How does a protein grip a surface where greasy side chains sit among charges and exposed backbone? This site on a DUF4176 domain-containing protein from Pasteurellaceae offers aromatic rings on its strands and a mix of polar and nonpolar groups on its loops. A binder, here a nanobody, has to cover the oily parts without leaving polar atoms cut off from water. Every structure and effect described here is a prediction, and none is measured.

The target sequence: MNNQLSFANRLLPIGSVIRLTGSLPEQKVLIINRVVAGKWKGENGYFEYAGCKHVVGAIENDYFYFNSENIEEVLFAGYVDDSEIELQKDYKNFLEETKLKKLNIV

The starting nanobody: QVQLQESGGGLVQSGGSLRLSCAASRNSFLPLAMGWYRQAPGNQRELVASITNKGDTNYVDSVKGRFTISRDIAENTVYLQMNSLNPEDTAVYYCKGEYQKGMDGLEYWGKGTQVTVSS

Here is the predicted structure of the unmutated complex.
Amino acid sequence: MNNQLSFANRLLPIGSVIRLTGSLPEQKVLIINRVVAGKWKGENGYFEYAGCKHVVGAIENDYFYFNSENIEEVLFAGYVDDSEIELQKDYKNFLEETKLKKLNIV
Amino acid sequence: QVQLQESGGGLVQSGGSLRLSCAASRNSFLPLAMGWYRQAPGNQRELVASITNKGDTNYVDSVKGRFTISRDIAENTVYLQMNSLNPEDTAVYYCKGEYQKGMDGLEYWGKGTQVTVSS
Repeated sequence: MNNQLSFANRLLPIGSVIRLTGSLPEQKVLIINRVVAGKWKGENGYFEYAGCKHVVGAIENDYFYFNSENIEEVLFAGYVDDSEIELQKDYKNFLEETKLKKLNIV
Repeated sequence: QVQLQESGGGLVQSGGSLRLSCAASRNSFLPLAMGWYRQAPGNQRELVASITNKGDTNYVDSVKGRFTISRDIAENTVYLQMNSLNPEDTAVYYCKGEYQKGMDGLEYWGKGTQVTVSS
């Protein structure tokens, strides 16, 4: 995280490895998807991230959905190229135009 | 599968204290919230206290100021410190864990531990 304000307009790249708040120290999550629309506890909206267990990967329905405020620590930031930079622009536009509510896991 | 094991129940005199523990198996995934529920004979199971993965707590009014829920993240354990116990607190106490699996919530329950408060 290179921004003191933890600004929510930026996404971690796919392939980032993080730890979530309240998780065991050995539990690491690999980010495999971003801006995931869905229904959580009866509310339609989106999460900023989907991830899976770092060591095992995305097996069956073993996914975790979360937002930047749920991240305790970033262990590795994923690969960034021009397509990632372009996706960050698309995300910025999404945030300005979306009617979807950002969901909270708690 | 997540396994929840309660301990710390027993018989205590009115005004006494007990500390309940709920150890979650380390093969678990990320808990959203952990909580304690209780059920006295003839009653429905009721929430006593809960704590989220961010540490936010909630208590039923009848235990506020007397009970404290806490987490030891490293030990994967949730505690319920019960002070100033009275006979109305007598119940089986259950640990509940809320977990995420995809877009579905998953709930696990412990087997329960008996708390009996004598007058």

Numbering runs sequentially along each chain, not by an antibody scheme. All mutations are in the nanobody, whose binding loops are CDR1, CDR2 and CDR3. Each variant is built on the running best, initially the starting design, and its mutations are kept only if it comes out ahead.

What happens with Leu32Phe/Asp104Ser? Predicted affinity decreases sharply. Leu32 in CDR1 rests against the target's Trp40 and Ile105, while Asp104 in CDR3 only grazes that tryptophan. The variant cannot be placed reliably, so its contacts are unknown. A rigid ring may crowd the leucine's space, though the lost charge could also matter.

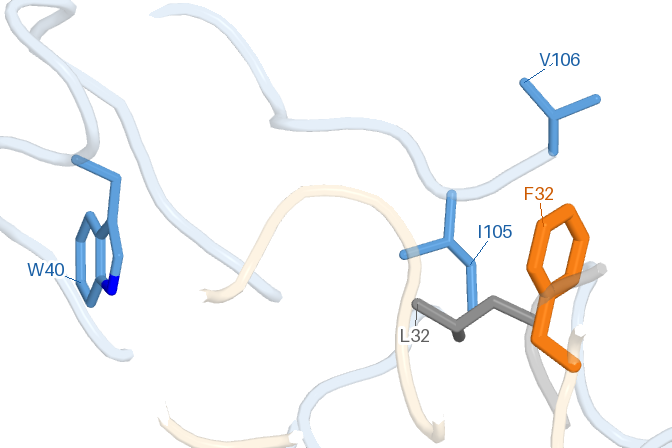
Leu32Phe, with the old side chain gray, the new one orange, and target residues Trp40, Ile105 and Val106 blue. These views use one predicted model apiece and draw its polar contacts as dashes; a bond that most other predictions lack is treated as absent in the text.

How does Leu30Phe/Pro31Glu fare? It comes out far behind in the prediction. In CDR1, Leu30 nestles against the target's Leu20, Ser23 and Phe64, and Pro31 brushes target Gly22. No dependable binding geometry emerges, perhaps because the loop must absorb extra bulk and a new charge together.

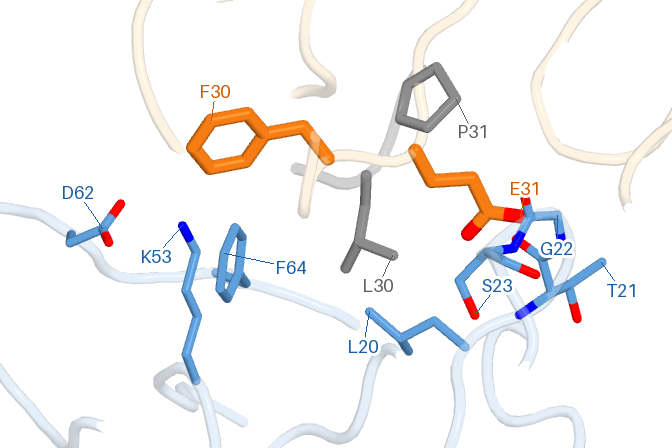
Leu30Phe/Pro31Glu, overlaid on the earlier pose, near target Leu20, Gly22, Ser23 and Phe64.

And Leu30Phe/Asn53Asp? The modelled interaction gets much weaker, with no clear docking position. Asn53 in CDR2 lightly touches the target's Thr21, Gly22, Ile105 and Val106, none of which offers aspartate a positive side chain. The recurring phenylalanine is also suspect, although it is never tested alone.

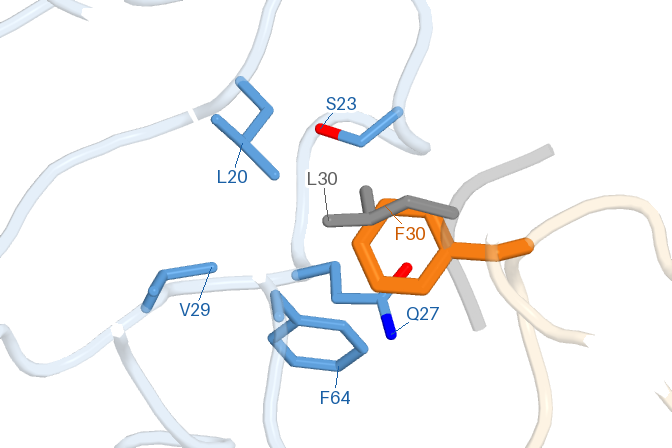
Leu30Phe among target Leu20, Ser23, Gln27 and Phe64.

What does Arg26Thr/Leu30His do? Predicted affinity decreases. Arg26 in CDR1 lies against the target's Leu24 and forms a salt bridge with its Glu26, a pairing that short, neutral threonine cannot make. Histidine meanwhile brings polarity to Leu30's largely oily patch. Either could explain the loss, but the new placement is uncertain.

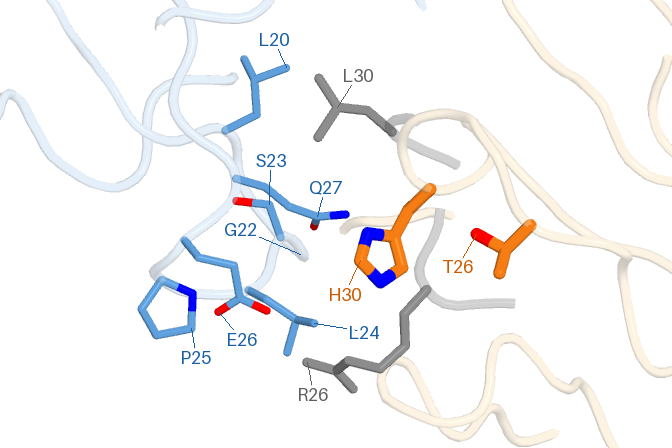
Arg26Thr/Leu30His beside target Leu20, Ser23, Leu24 and Glu26.

Where does Asn53Leu/Gln100Leu land? Far behind in the prediction, without a trustworthy pose. Gln100 in CDR3 lies along the target's Trp40, Phe64 and Tyr65 and hydrogen-bonds to that tyrosine's backbone. Leucine can cover rings but has no amide for the bond, a plausible cost alongside any from position 53.

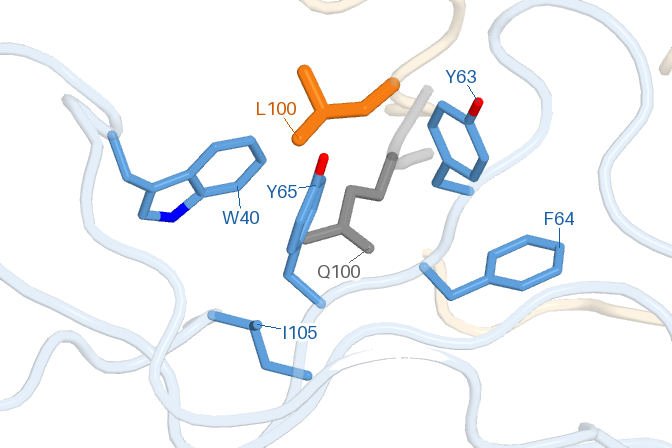
Gln100Leu, overlaid on the earlier pose, with target Trp40, Phe64 and Tyr65.

What comes of Leu30Tyr/Gly102Ser? The modelled interface deteriorates badly, and its contacts become unreadable. Gly102 in CDR3 makes a backbone-to-backbone hydrogen bond with the target's Tyr63. Adding a side chain may hinder that close approach, while tyrosine may be too large for Leu30's place beside target Phe64.

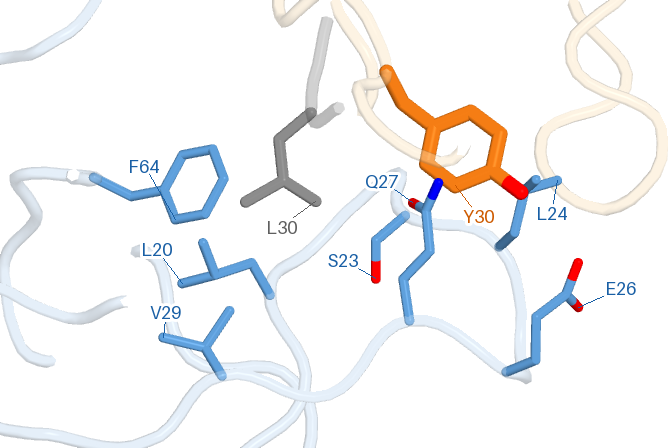
Leu30Tyr, overlaid on the earlier pose, near target Leu20, Ser23 and Phe64.

Is Thr52Asp/Asp104Asn a gain or a loss? It is expected to be a much weaker binder. Thr52 in CDR2 leans on the target's Val106, and aspartate replaces its methyl-bearing side chain with a charged one that is costly to bury. Position 104 also loses its charge. Without a reliable pose, both explanations stay tentative.

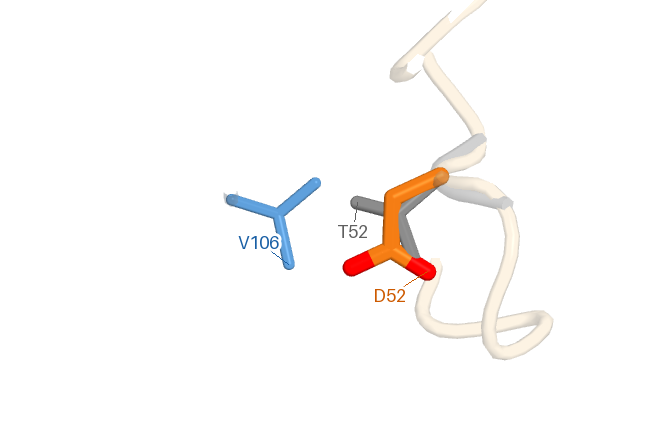
Thr52Asp, overlaid on the earlier pose, beside target Val106.

How about Leu32Gln/Met103Gln? Predicted affinity decreases steeply, and no convincing complex forms in the model. Met103 in CDR3 sits against the target's Phe47 and Tyr65, much as Leu32 covers target Trp40 and Ile105. Glutamine is roughly similar in size, but its water-loving amide probably serves these surfaces poorly.

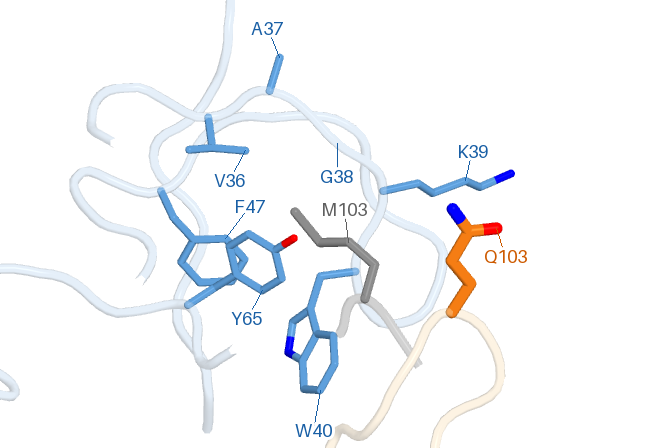
Met103Gln, overlaid on the earlier pose, near target Gly38, Phe47 and Tyr65.

What if the pair is Thr52Asp/Gly102Ser? The modelled interaction gets far weaker, leaving the nanobody's position unresolved. The packing on target Val106 and the backbone bond to target Tyr63 may both suffer. Each mutation has now lost with different partners, which is suggestive but does not separate their effects.

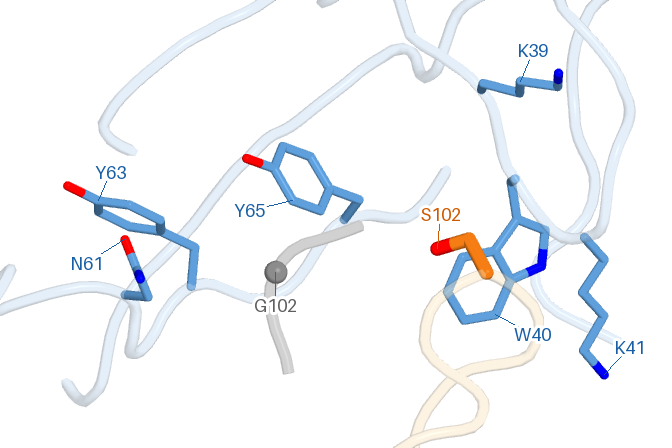
Gly102Ser, overlaid on the earlier pose, with target Asn61, Tyr63 and Tyr65.

Which way does Leu32Phe/Thr52Ile move things? The modelled interface deteriorates severely. The original residues cover the target's Trp40, Ile105 and Val106, and both replacements are larger and hydrophobic. Yet no credible pose results, suggesting that this patch is sensitive to shape as well as greasiness.

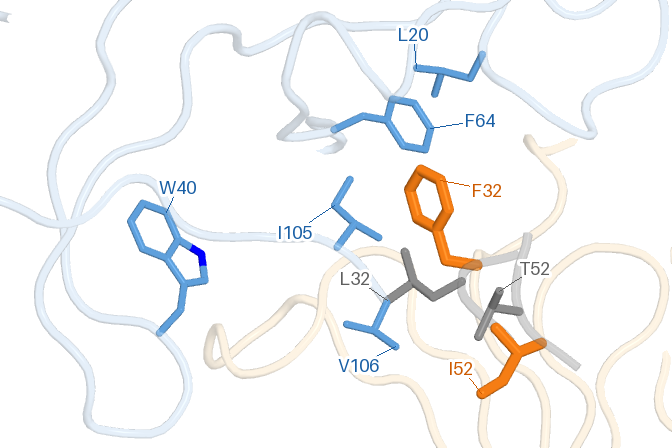
Leu32Phe/Thr52Ile with target Trp40, Ile105 and Val106.

What is the effect of Leu30Lys/Gly102Arg? A large decrease in predicted affinity. Lysine brings a charge to where leucine meets the target's Leu20 and Phe64, and arginine adds a long side chain where glycine approaches target Tyr63. Both look disruptive, although the model gives no firm arrangement to inspect.

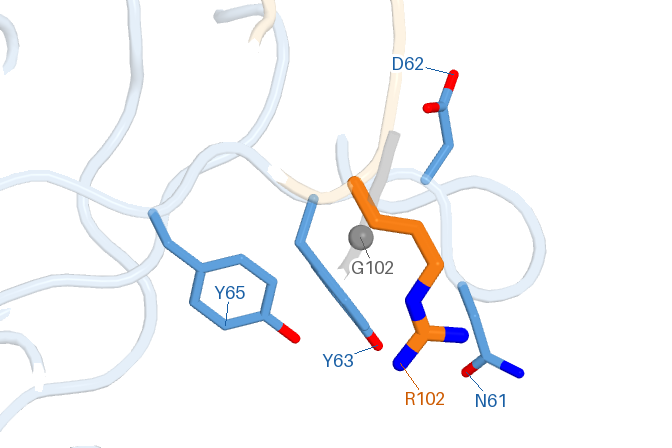
Gly102Arg near target Asn61, Asp62, Tyr63 and Tyr65.

How does Asn53Gly/Lys101Met compare? It comes out far behind in the prediction and has no settled pose. Asn53 makes only glancing contacts, and Lys101 in CDR3 merely skims the target's Asn61 and Tyr63. Such light contacts do not explain so large a loss.

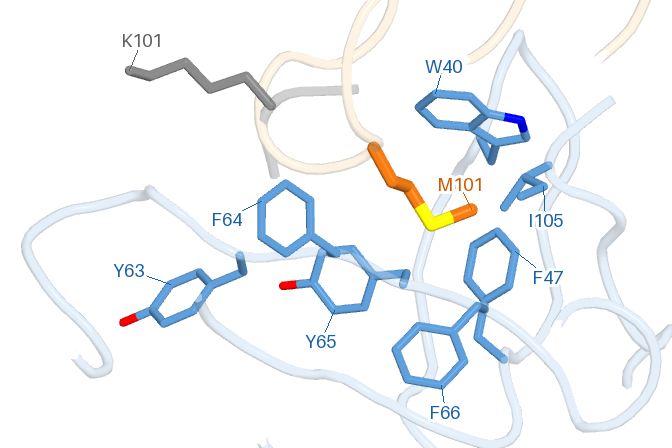
Lys101Met, overlaid on the earlier pose, near target Trp40, Tyr63, Phe64 and Tyr65.

What follows from Asn53Arg/Gly102Ser? This variant is expected to be a far weaker binder, and its placement is doubtful. Serine may again disturb the approach to target Tyr63, or arginine may fit poorly where asparagine brushes target Thr21 and Val106.

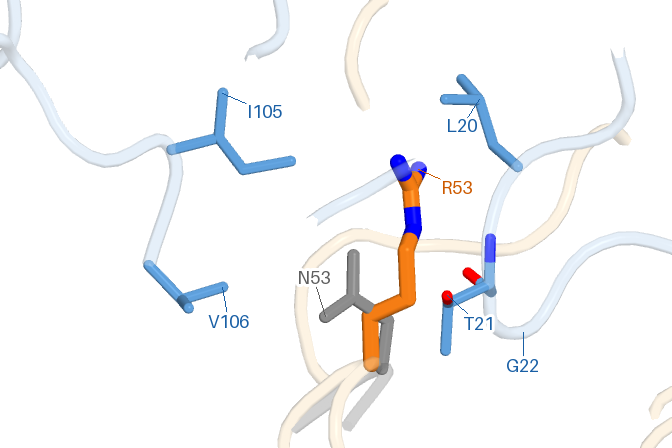
Asn53Arg, overlaid on the earlier pose, among target Thr21, Gly22, Ile105 and Val106.

What does Ser28Lys/Lys54Ser bring? The modelled interaction gets weaker. Ser28 in CDR1 bonds through its backbone to the target's Gln27, while Lys54 in CDR2 just reaches target Thr21, Glu69 and Asn70. Removing a positive charge near that glutamate could cost some attraction, but the variant's geometry is too uncertain to tell.

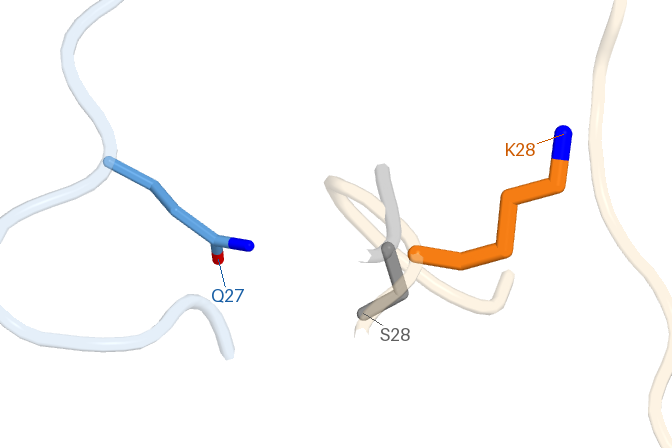
Ser28Lys beside target Gln27.

And what of Leu32Ile/Gln100Phe? Predicted affinity decreases greatly, with no well-defined complex. Isoleucine branches closer to the backbone than leucine, which may alter the fit against target Trp40 and Ile105. Phenylalanine cannot reproduce glutamine's hydrogen bond to target Tyr65. The starting design remains the running best.

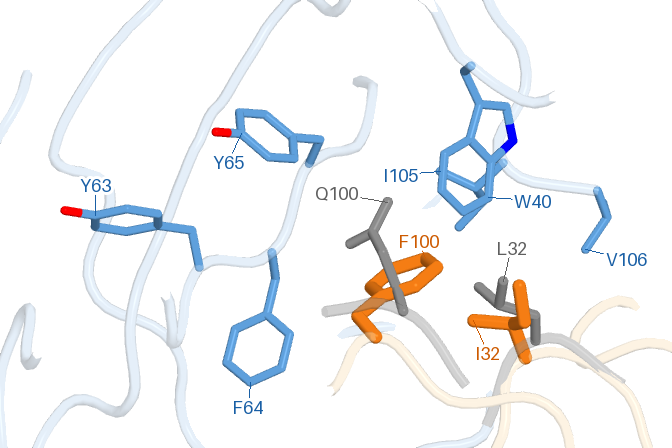
Leu32Ile/Gln100Phe, overlaid on the earlier pose, with target Trp40, Phe64, Tyr65 and Ile105.

How does Phe29Tyr/Asp104Glu turn out? Predicted affinity increases sharply, and this becomes the running best. Phe29 in CDR1 presses on the target's Phe64, whereas tyrosine only brushes that ring and target Gln27. Glutamate keeps the charge at 104 and, like aspartate, grazes target Trp40.

Elsewhere, the binder's Asn27 takes over from Ser28 in making a backbone hydrogen bond to target Gln27, and Pro31 settles against target Ser23. The binder's Glu98 loses its salt bridge with target Lys41, and Gln100 its packing on target Phe64. CDR1 may be seated more favorably, but these exchanges do not clearly explain the gain, and neither mutation can take sole credit.

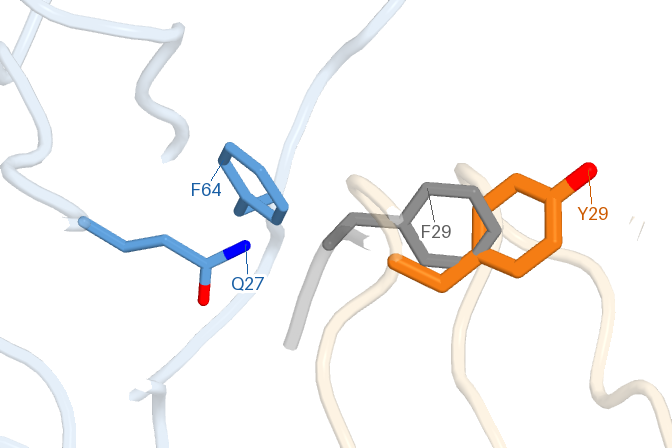
Phe29Tyr with target Gln27 and Phe64.

What happens with Pro31Val/Ala33Arg? The modelled interface improves, so both CDR1 mutations join the running best. Valine gives up proline's packing on target Ser23 for a light touch on target Gly22. Arginine just reaches target Val106, where alanine has no steady contact. The benefit may be indirect, since Lys54 now rests on target Thr21 and the framework's Arg71 makes a hydrogen bond to the backbone of target Gly22, as it does in the starting design.

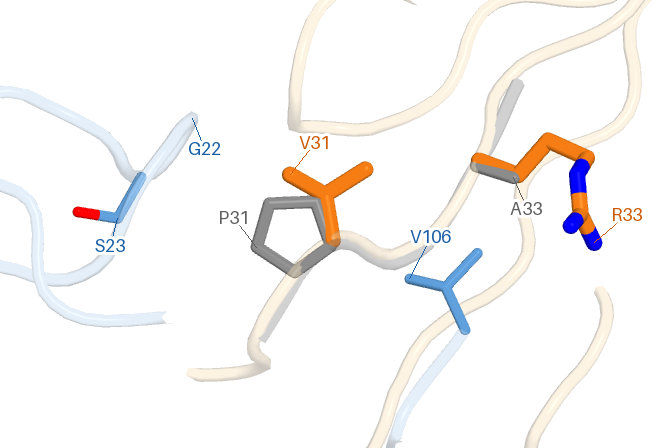
Pro31Val/Ala33Arg near target Gly22, Ser23 and Val106.

Where does Asn53Ser/Gly102Ala stand? It comes out behind in the prediction and is dropped. Serine keeps most of asparagine's light contacts but no longer reaches target Ile105. Alanine preserves the backbone bond to target Tyr63, so that bond does not strictly require glycine. However, the binder's neighboring Met103 loses the packing on target Gly38 that it has in the running best, hinting that the added methyl shifts CDR3.

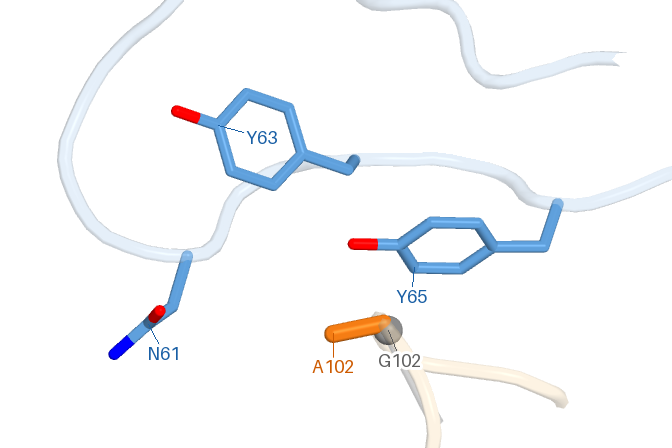
Gly102Ala beside target Asn61, Tyr63 and Tyr65.

What does Gln100Ile/Met103Tyr do? The modelled interaction gets much weaker, and no reliable pose remains. Isoleucine lacks the amide that bonds to the backbone of target Tyr65. A stiff tyrosine ring may also fail to follow the surface of target Gly38, Phe47 and Tyr65 as flexible methionine does.

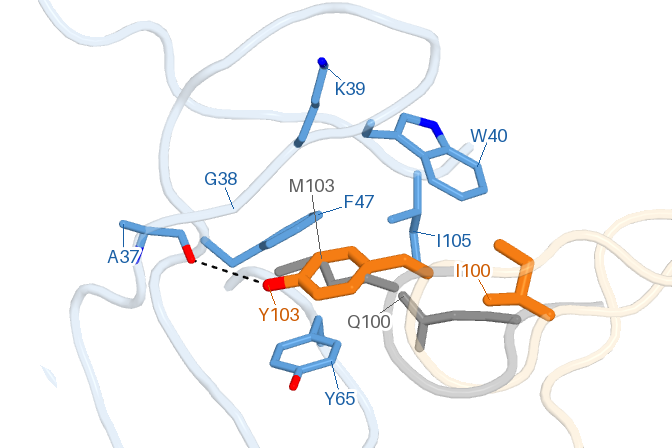
Gln100Ile/Met103Tyr among target Gly38, Trp40, Phe47 and Tyr65.

The best design overall carries Phe29Tyr/Pro31Val/Ala33Arg/Asp104Glu. It is expected to be a much stronger binder than the start, and its interface is modelled with confidence.

Its sequence: QVQLQESGGGLVQSGGSLRLSCAASRNSYLVLRMGWYRQAPGNQRELVASITNKGDTNYVDSVKGRFTISRDIAENTVYLQMNSLNPEDTAVYYCKGEYQKGMEGLEYWGKGTQVTVSS

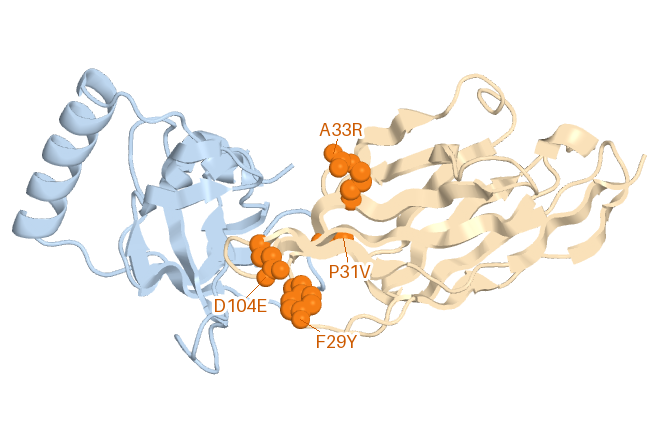
The whole final complex, with the target pale blue, the binder pale orange and the side chains that differ from the start as orange spheres.

For this target, the predictions favor nonaromatic hydrophobic side chains on the main oily patches: Leu30 against the target's Leu20 and Phe64, Leu32 against its Trp40, Ile105 and Val106, and Met103 against its Gly38, Phe47 and Tyr65. They favor glutamine at 100, which both packs and bonds to the backbone of target Tyr65, glycine at 102 beside target Tyr63, and a small, neutral threonine at 52 on target Val106.

Around that core, the binder's Arg26 pairs with target Glu26, the backbones of Asn27 and Tyr29 bond to target Gln27, and Lys54 lies on target Thr21. The framework contributes too, with Arg71 and Ile73 at target Gly22 and Asn76 at target Leu24. The predicted gains come from Tyr29 with Glu104 and from Val31 with Arg33, all side chains that touch the target only lightly.

Because the mutations come in pairs, rules for single positions remain inferences. Still, the predictions argue against rings or polar groups at 30, 32 and 103, a purely hydrophobic residue at 100, any side chain at 102, aspartate at 52, replacing Asn53, and removing the negative charge at 104. They favor keeping the core's shapes and hydrogen bonds intact while adjusting the residues beside it.